Engineer: The target is YqeK, the symmetrical bis(5'-nucleosyl)-tetraphosphatase from Sporomusaceae.

Target sequence: MDVEIIFREVKKELSSKRFAHTQGVINKAIELAQRHEGNVEQARLAALLHDVVREWTPAQWLAEAKNMGLVIDEAALHSPVLLHAPLAAGVAKKRFGVTDETVLRAIARHTIGGTGLSLLDKIIYLADGLEEGRSYKGVAELRQLALQDVDAAMLAVYDQTLRYMIKREEAIHPETIAGRNELLWRRDQ

Starting binder: DDDEESEELRKFARDFRALIEIFLEVVKKGSPGSIKAAMKILRLAIEMLKEALEKHDPEEVLEALAN

The predicted pose of the binder on its target:
Amino acid sequence: MDVEIIFREVKKELSSKRFAHTQGVINKAIELAQRHEGNVEQARLAALLHDVVREWTPAQWLAEAKNMGLVIDEAALHSPVLLHAPLAAGVAKKRFGVTDETVLRAIARHTIGGTGLSLLDKIIYLADGLEEGRSYKGVAELRQLALQDVDAAMLAVYDQTLRYMIKREEAIHPETIAGRNELLWRRDQ
Amino acid sequence: DDDEESEELRKFARDFRALIEIFLEVVKKGSPGSIKAAMKILRLAIEMLKEALEKHDPEEVLEALAN
């Protein structure tokens, strides 16, 4: 399917505020892909689709995840919003004909991260947290770090996410912790 | 359109059953954390049913669930 058609369809699925975020993620993902010699077209496509089901309801997230045969783990039962990432990958494949597994995986993992992330996985994760519409304290420094060292930026964004979730008393997915530990252990080698 | 309404009712029934299946699976686990999650899922299923009954003929909603 033509990327321009996908772009128009995603725009229909999202509020103007959420679509503005999506455009910010596209721009940031392209920048990071260019800076770190990643695949720009993969980054554009994954960023475009990453939040396509973000504005579904919790009932829709749970029901559609079950209907697609996706894993609904304990974290997702308590926080159904976590399902929007793997659901977005499912929708990308079934509705938009995306067959590139590198793109689909980056979409599916963009919220929680994990171990064994590809460069594209890291780019989308970082772009989601660092796009220019973000205004949380310290984001400017994290953007600079991401331009210099992807793994250092991943660690810093993991830390920011974990602190945020602890403060809000939200469940932390075990894969986020595993991904952070993997990067720490790799750095210390 | 009747065809569009029929599709909406089939989607409702499929999604409602999916939520009930998740609910039953969580209740079977039986831990205190699982019970609280099961209650949330049941509330979501009830709200989905309420919305279907507000939008569609109640007889048609019940028939979709029975089939």
């Amino acid at each position: 399917m033509d990327v321009e058609i996908i772009f128009r369809e995603v725009k229909k699925e999202l509020s103007s505020k959420r679509f503005a975020h999506t455009q910010g993620v596209i721009n940031k993902a392209i920048e990071l892909a260019q800076r770190h010699e990643g695949n720009v077209e993969q980054a554009r496509l994954a960023a475009l689709l990453h939040d396509v089901v973000r504005e579904w309801t919790p009932a829709q997230w749970l029901a559609e995840a079950k209907n697609m045969g996706l894993v609904i783990d304990e974290a997702a039962l308590h926080s159904p919003v976590l399902l929007h990432a793997p659901l977005a990958a499912g929708v990308a494949k079934k509705r938009f004909g995306v067959t590139d597994e590198t793109v689909l995986r980056a979409i599916a993992r963009h919220t929680i991260g994990g171990t064994g992330l590809s460069l594209l996985d890291k780019i989308i994760y970082l772009a989601d947290g660092l796009e220019e519409g973000r205004s949380y304290k310290g984001v400017a420094e994290l953007r600079q770090l991401a331009l210099q060292d992807v793994d250092a930026a991943m660690l810093a964004v993991y830390d920011q996410t974990l602190r945020y979730m602890i403060k809000r008393e939200e469940a932390i997915h075990p894969e986020t912790i595993a991904g952070r530990n993997e990067l720490l252990w790799r750095r210390d080698q | 359109d009747d065809d569009e309404e029929s599709e909406e009712l089939r989607k409702f029934a499929r999604d409602f059953r999916a939520l009930i299946e998740i609910f039953l699976e969580v209740v079977k686990k039986g831990s205190p954390g699982s019970i609280k999650a099961a209650m949330k899922i049941l509330r979501l299923a009830i709200e989905m049913l309420k919305e279907a009954l507000e939008k569609h003929d109640p007889e048609e909603v019940l028939e979709a669930l029975a089939n």

Analyst: All structures and binding outcomes here are computed predictions, with no experiment behind them.

Engineer: So if I introduce V26Q+A37H into the binder, does binding go down?

Analyst: No, predicted binding goes up. A37 only grazes target L77 and H78, whereas H37 rests against both and hydrogen-bonds to target E74. Q26 has less contact with target L77 than valine does. Elsewhere, binder K40, I41 and M48 gain contacts. Histidine's reach probably helps, though neither swap is isolated. Both carry forward.

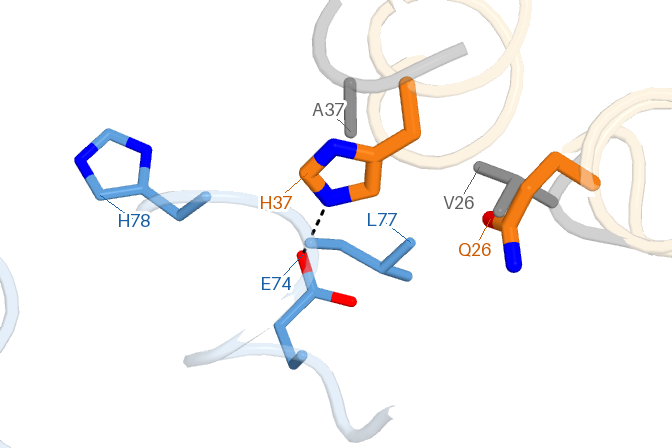
V26Q+A37H beside target E74, L77 and H78, with old side chains gray, new ones orange and target residues blue. The close-ups each come from a single predicted structure, whose polar contacts are dashed; the text follows the consensus of the predictions, so the two can differ.

Engineer: True or false: adding K11R+D15N makes it a weaker binder.

Analyst: False, it is predicted to become stronger. D15 holds a negative charge near target E64. Neutral N15 hydrogen-bonds to that glutamate and keeps the bond to target N67, plausibly trading repulsion for attraction. Binder position 11 only brushes target E64 either way. Both swaps join the best design so far.

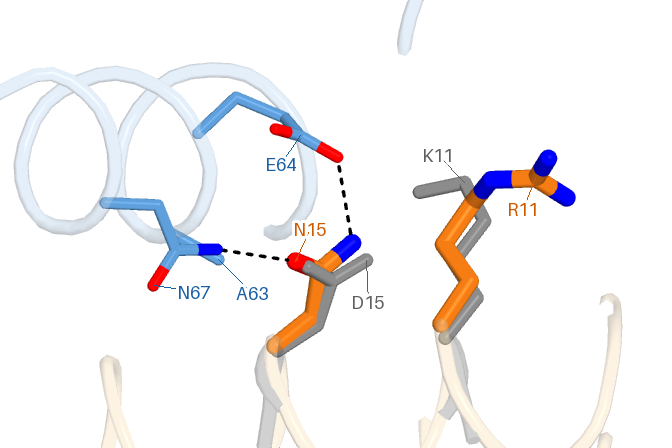
K11R+D15N with target A63, E64 and N67.

Engineer: Assuming H37D+K40R were built, would it beat the best design so far?

Analyst: Probably not; it is expected to fall short. D37 loses histidine's contacts with target E74 and H78, and an acid likely suits that glutamate's neighborhood poorly. R40 leans on target H78 but loses lysine's hydrogen bonds to the target backbone. Either loss could matter.

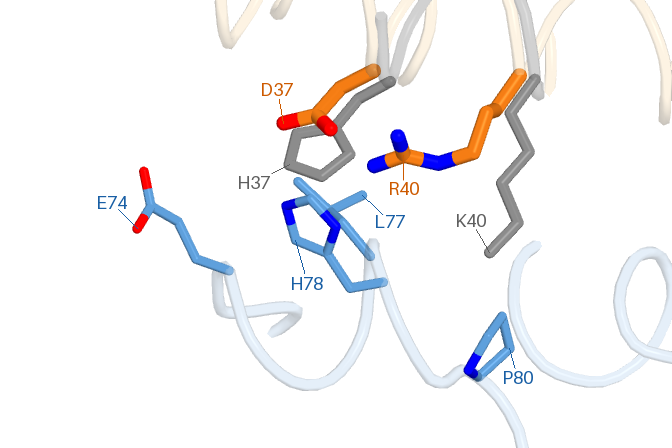
H37D+K40R near target E74, L77, H78 and P80.

Engineer: Explain how Q26F+L44E changes binding.

Analyst: It sharply erodes predicted binding. F26 settles against target L77, but E44 loses leucine's contact with target P58, and binder I22 parts from target I72. A charge against the target's nonpolar P58 and A59 may be costly.

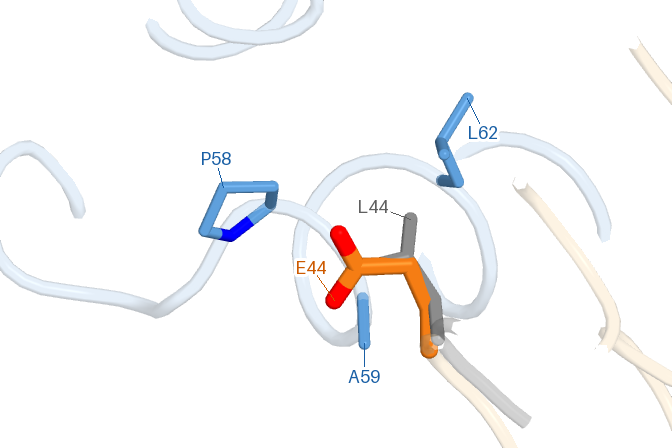
L44E facing target P58, A59 and L62.

Engineer: If D3E+R14K were made, would it lose grip?

Analyst: No, its modelled grip stays about the same. Binder position 3 makes no lasting contact. K14 still touches target N67 but gives up the salt bridge to target E64, which binder R11 picks up, perhaps compensating. Neither swap is kept.

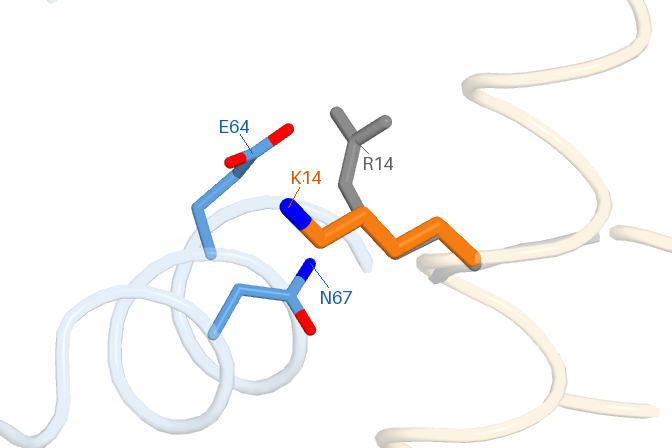
R14K alongside target E64 and N67.

Engineer: Is R11P+R14Q+L44V stronger or weaker than the best design so far?

Analyst: Much weaker, by prediction. Q14 loses the salt bridge to target E64, the shorter V44 misses target P58, and binder L19 leaves target A59. P11 makes no steady contact, and proline may distort the first helix. Their individual costs are unclear.

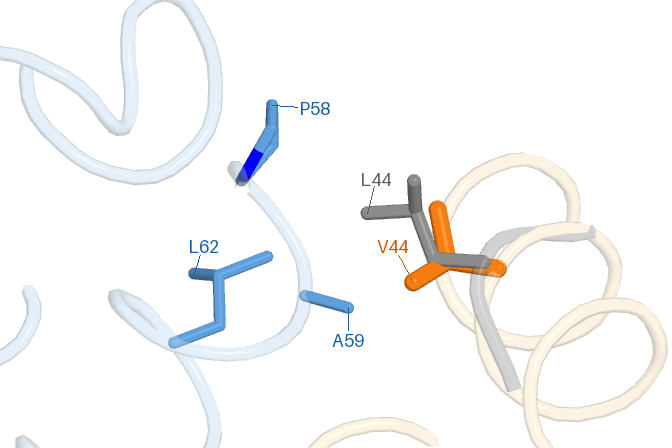
L44V with target P58, A59 and L62.

Engineer: If I introduce A18W+I41F, does binding go down?

Analyst: Yes, predicted binding drops steeply. No reliable bound arrangement emerges, so the new contacts are unknown. A18 nestles against target A63 and K66, where tryptophan may not fit. I41 only skims target L62 and L77, but phenylalanine could disturb the binder's own packing.

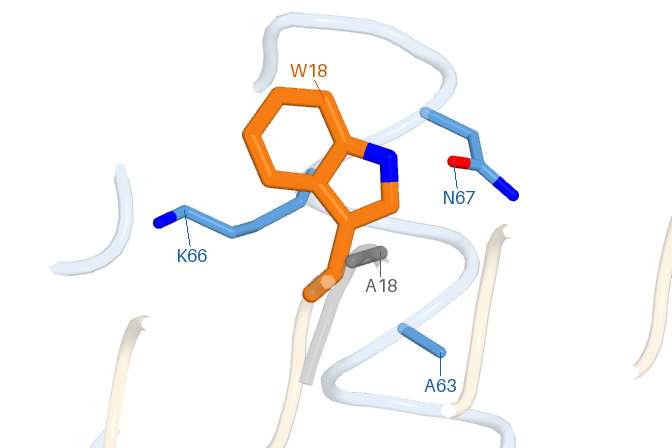
A18W near target A63, K66 and N67.

Engineer: True or false: I22L+K40G weakens the binder.

Analyst: False; computed binding barely shifts, and neither swap is kept. L22 retains isoleucine's contacts with target L62 and I72, though not K66. G40 forfeits the hydrogen bonds to the backbone of target L77 and H78, suggesting those are dispensable here.

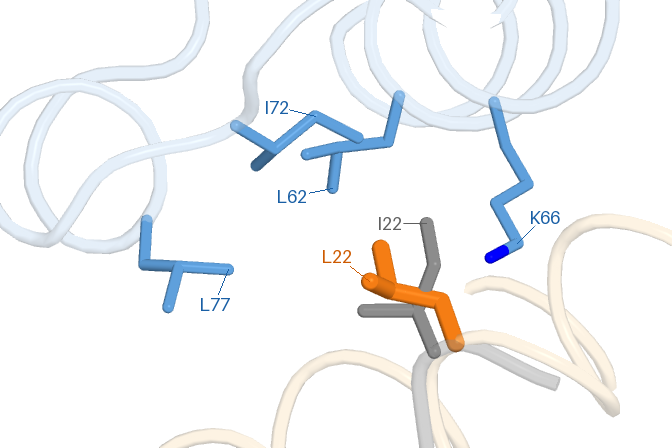
I22L among target L62, K66, I72 and L77.

Engineer: Would N15L+E25D+H37R, if built, beat the best design so far?

Analyst: Probably not; it is predicted to fall far short. L15 touches target A63 and E64, but its side chain cannot make asparagine's hydrogen bonds, a plausible cost. Binder L19 also loses target L62. D25 keeps the salt bridge to target K66, while R37 forms one with target E74 but loses target H78.

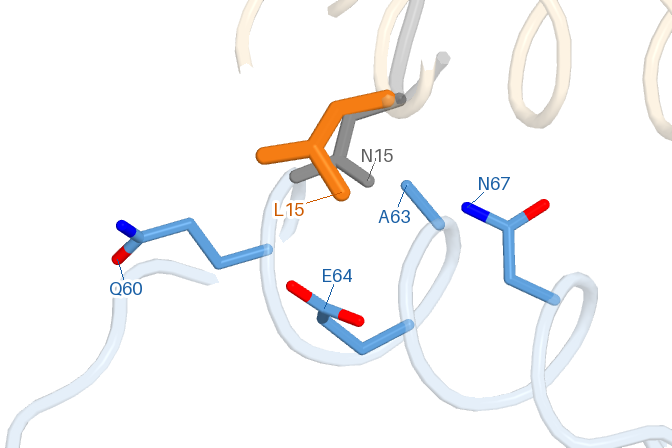
N15L beside target Q60, A63, E64 and N67.

Engineer: Briefly, how does R14N+A18Y change binding?

Analyst: It greatly erodes modelled binding. N14 loses arginine's contacts with target E64 and N67. Y18 keeps alanine's contacts and hydrogen-bonds to target N67, but binder N15 loses both its hydrogen bonds and binder L19 loses target L62. As with tryptophan, bulk at position 18 may crowd the interface.

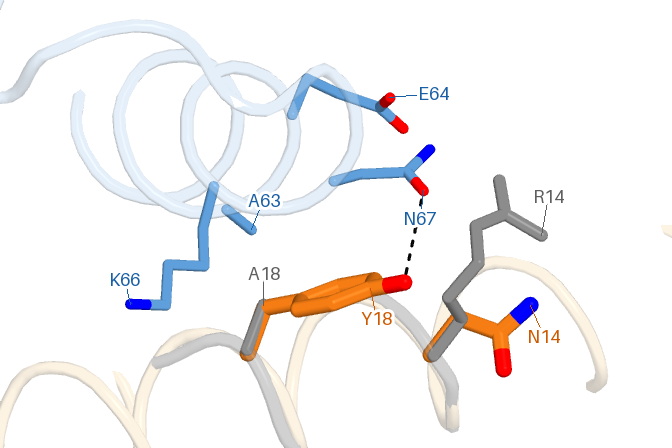
R14N+A18Y with target A63, E64, K66 and N67.

Engineer: Would an R14H+E25Q design lose grip on the target?

Analyst: Yes, its predicted grip loosens. H14 still meets target N67 but has no salt bridge to target E64, and neutral Q25 hardly reaches target K66, glutamate's partner. Removing two charge pairs together likely explains it.

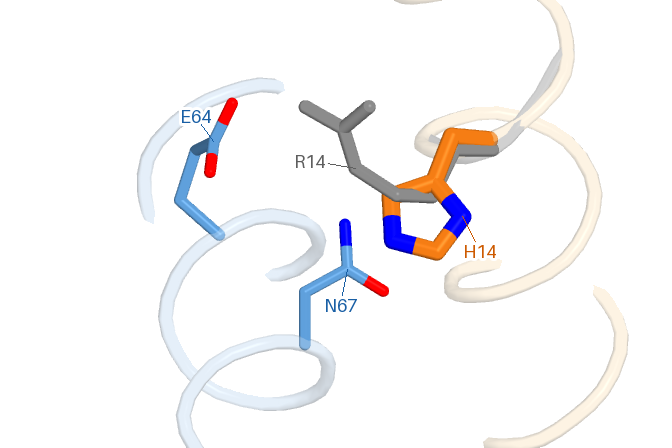
R14H next to target E64 and N67.

Engineer: Is K28A+I41V+M48Y a stronger or weaker binder than the best design so far?

Analyst: Stronger, as computed, and all three swaps carry forward. Y48 lies against target A59 as methionine does, V41 remains marginal at target L62 and L77, and binder position 28 has no steady partner. Binder N15 adds packing against target E64, while binder L19 loses target L62. These contacts don't clearly explain the gain.

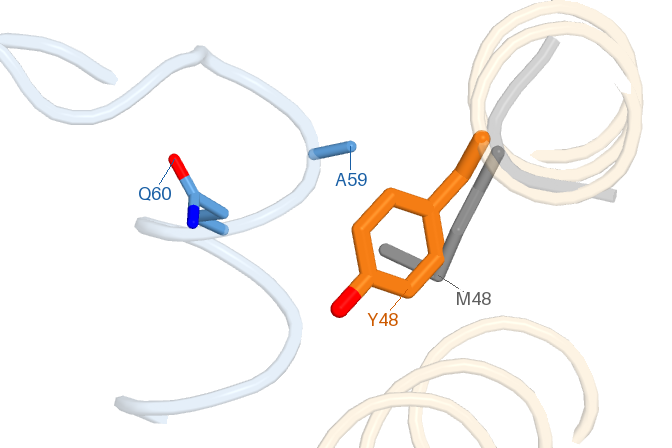
M48Y by target A59 and Q60.

Engineer: So if I introduce R11K+E51D, does binding go down?

Analyst: No, it is expected to hold steady. Either positive residue at binder position 11 just grazes target E64, and neither acid at binder position 51 engages the target. The best design so far stands.

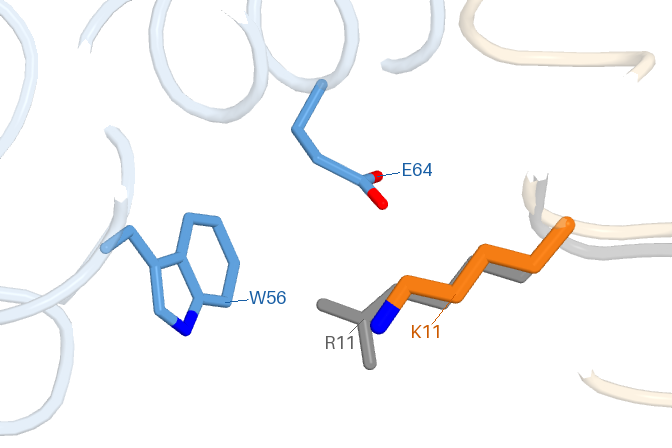
R11K with target W56 and E64.

Engineer: True or false: E7R+R14K+K40R makes a weaker binder.

Analyst: False; predicted binding hardly moves, and nothing carries forward. Binder position 7 stays off the interface, K14 loses the bridge to target E64, and R40 loses the bonds to the target backbone. Tolerance of K40R here hints that H37D is the costlier half of that earlier pair.

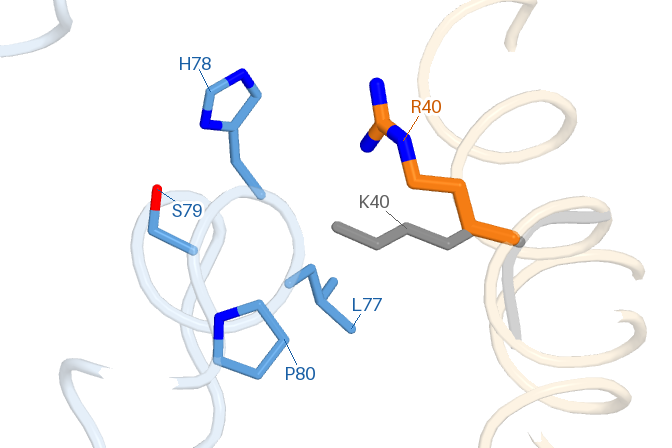
K40R near target L77, H78, S79 and P80.

Engineer: Assuming E21K+E25D were built, would it outdo the best design so far?

Analyst: Probably not; its modelled binding falls far behind. E21 lies against target K66 and E25 forms a salt bridge with it, but neither replacement holds any target contact. K21 may repel that lysine. Since D25 keeps the bridge in an earlier design, shortening alone seems an incomplete explanation.

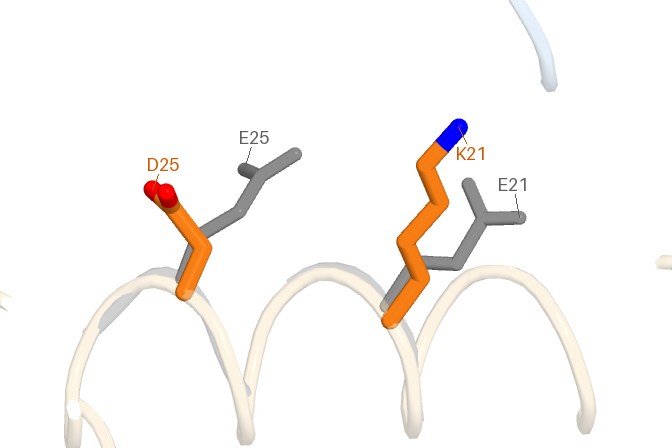
E21K+E25D, with the old binder laid onto the new pose and no target residues drawn.

Engineer: What does R14K+E51D+E59R do to binding?

Analyst: It leaves predicted binding about as is, so the swaps are dropped. K14 again keeps target N67 without bridging to target E64. Binder positions 51 and 59, on the second and third helices, have no regular target contact before or after.

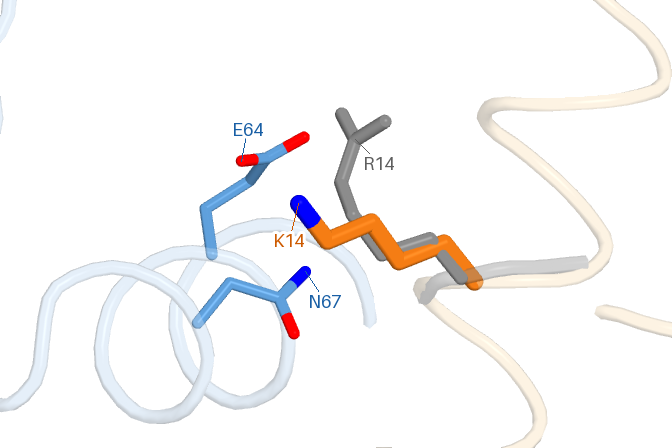
R14K beside target E64 and N67.

Engineer: If R11M+L19F+E25Y were made, would it lose grip?

Analyst: Yes, its predicted grip loosens greatly, leaving no trustworthy pose to read contacts from. L19 fits against target A59 and A63, where phenylalanine may be too bulky. Y25 lacks the charge that pairs with target K66, while M11 replaces an arginine that scarcely meets target E64. No single swap can be blamed.

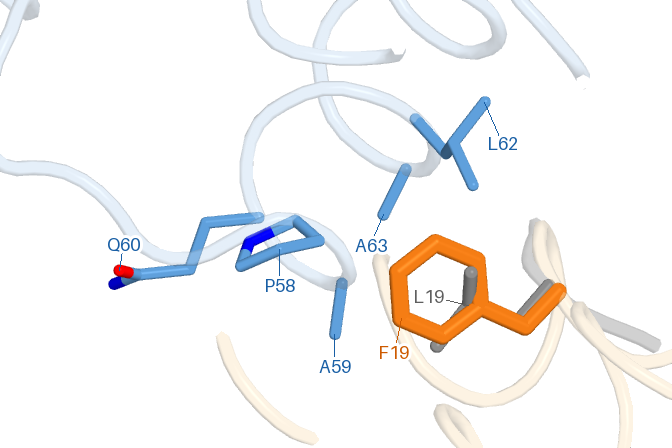
L19F laid onto the earlier design's pose, with target P58, A59, Q60, L62 and A63.

Engineer: Which design comes out best overall?

Analyst: The one carrying K11R+D15N+V26Q+K28A+A37H+I41V+M48Y. It has a confidently modelled interface and is predicted to bind far better than the start.

Final sequence: DDDEESEELRRFARNFRALIEIFLEQVAKGSPGSIKHAMKVLRLAIEYLKEALEKHDPEEVLEALAN

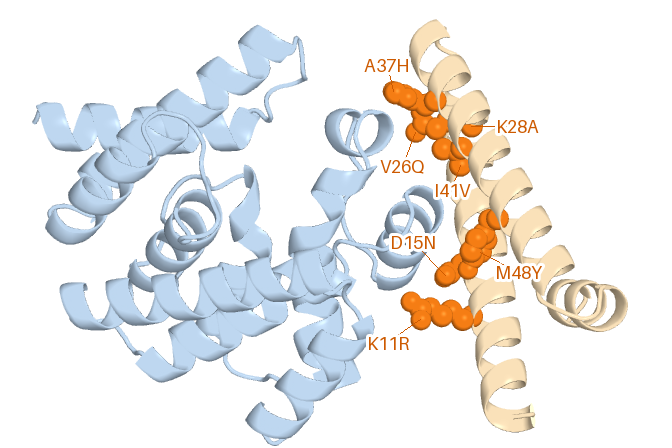
The whole final complex, target pale blue and binder pale orange, with side chains that differ from the start as orange spheres.

Engineer: What does this target want from a binder?

Analyst: On the binder's first helix, the predictions favor a neutral hydrogen-bonding N15 for target E64 and N67, a small A18 against target A63, and acidic E21 and E25 around target K66. Aliphatic L19 and I22 cover the target's nonpolar A59, L62, A63 and I72.

On the second helix, they favor H37 against target E74, L77 and H78, and L44 on target P58, with Y48 over target A59. Binder position 14 tolerates lysine, 22 tolerates leucine, and 40 appears flexible.

Because the swaps come in groups, the warnings are inferences: avoid aromatic bulk at binder positions 18 and 19, proline within the first helix, a charged or shorter residue at 44, and like charges facing target E64, K66 or E74.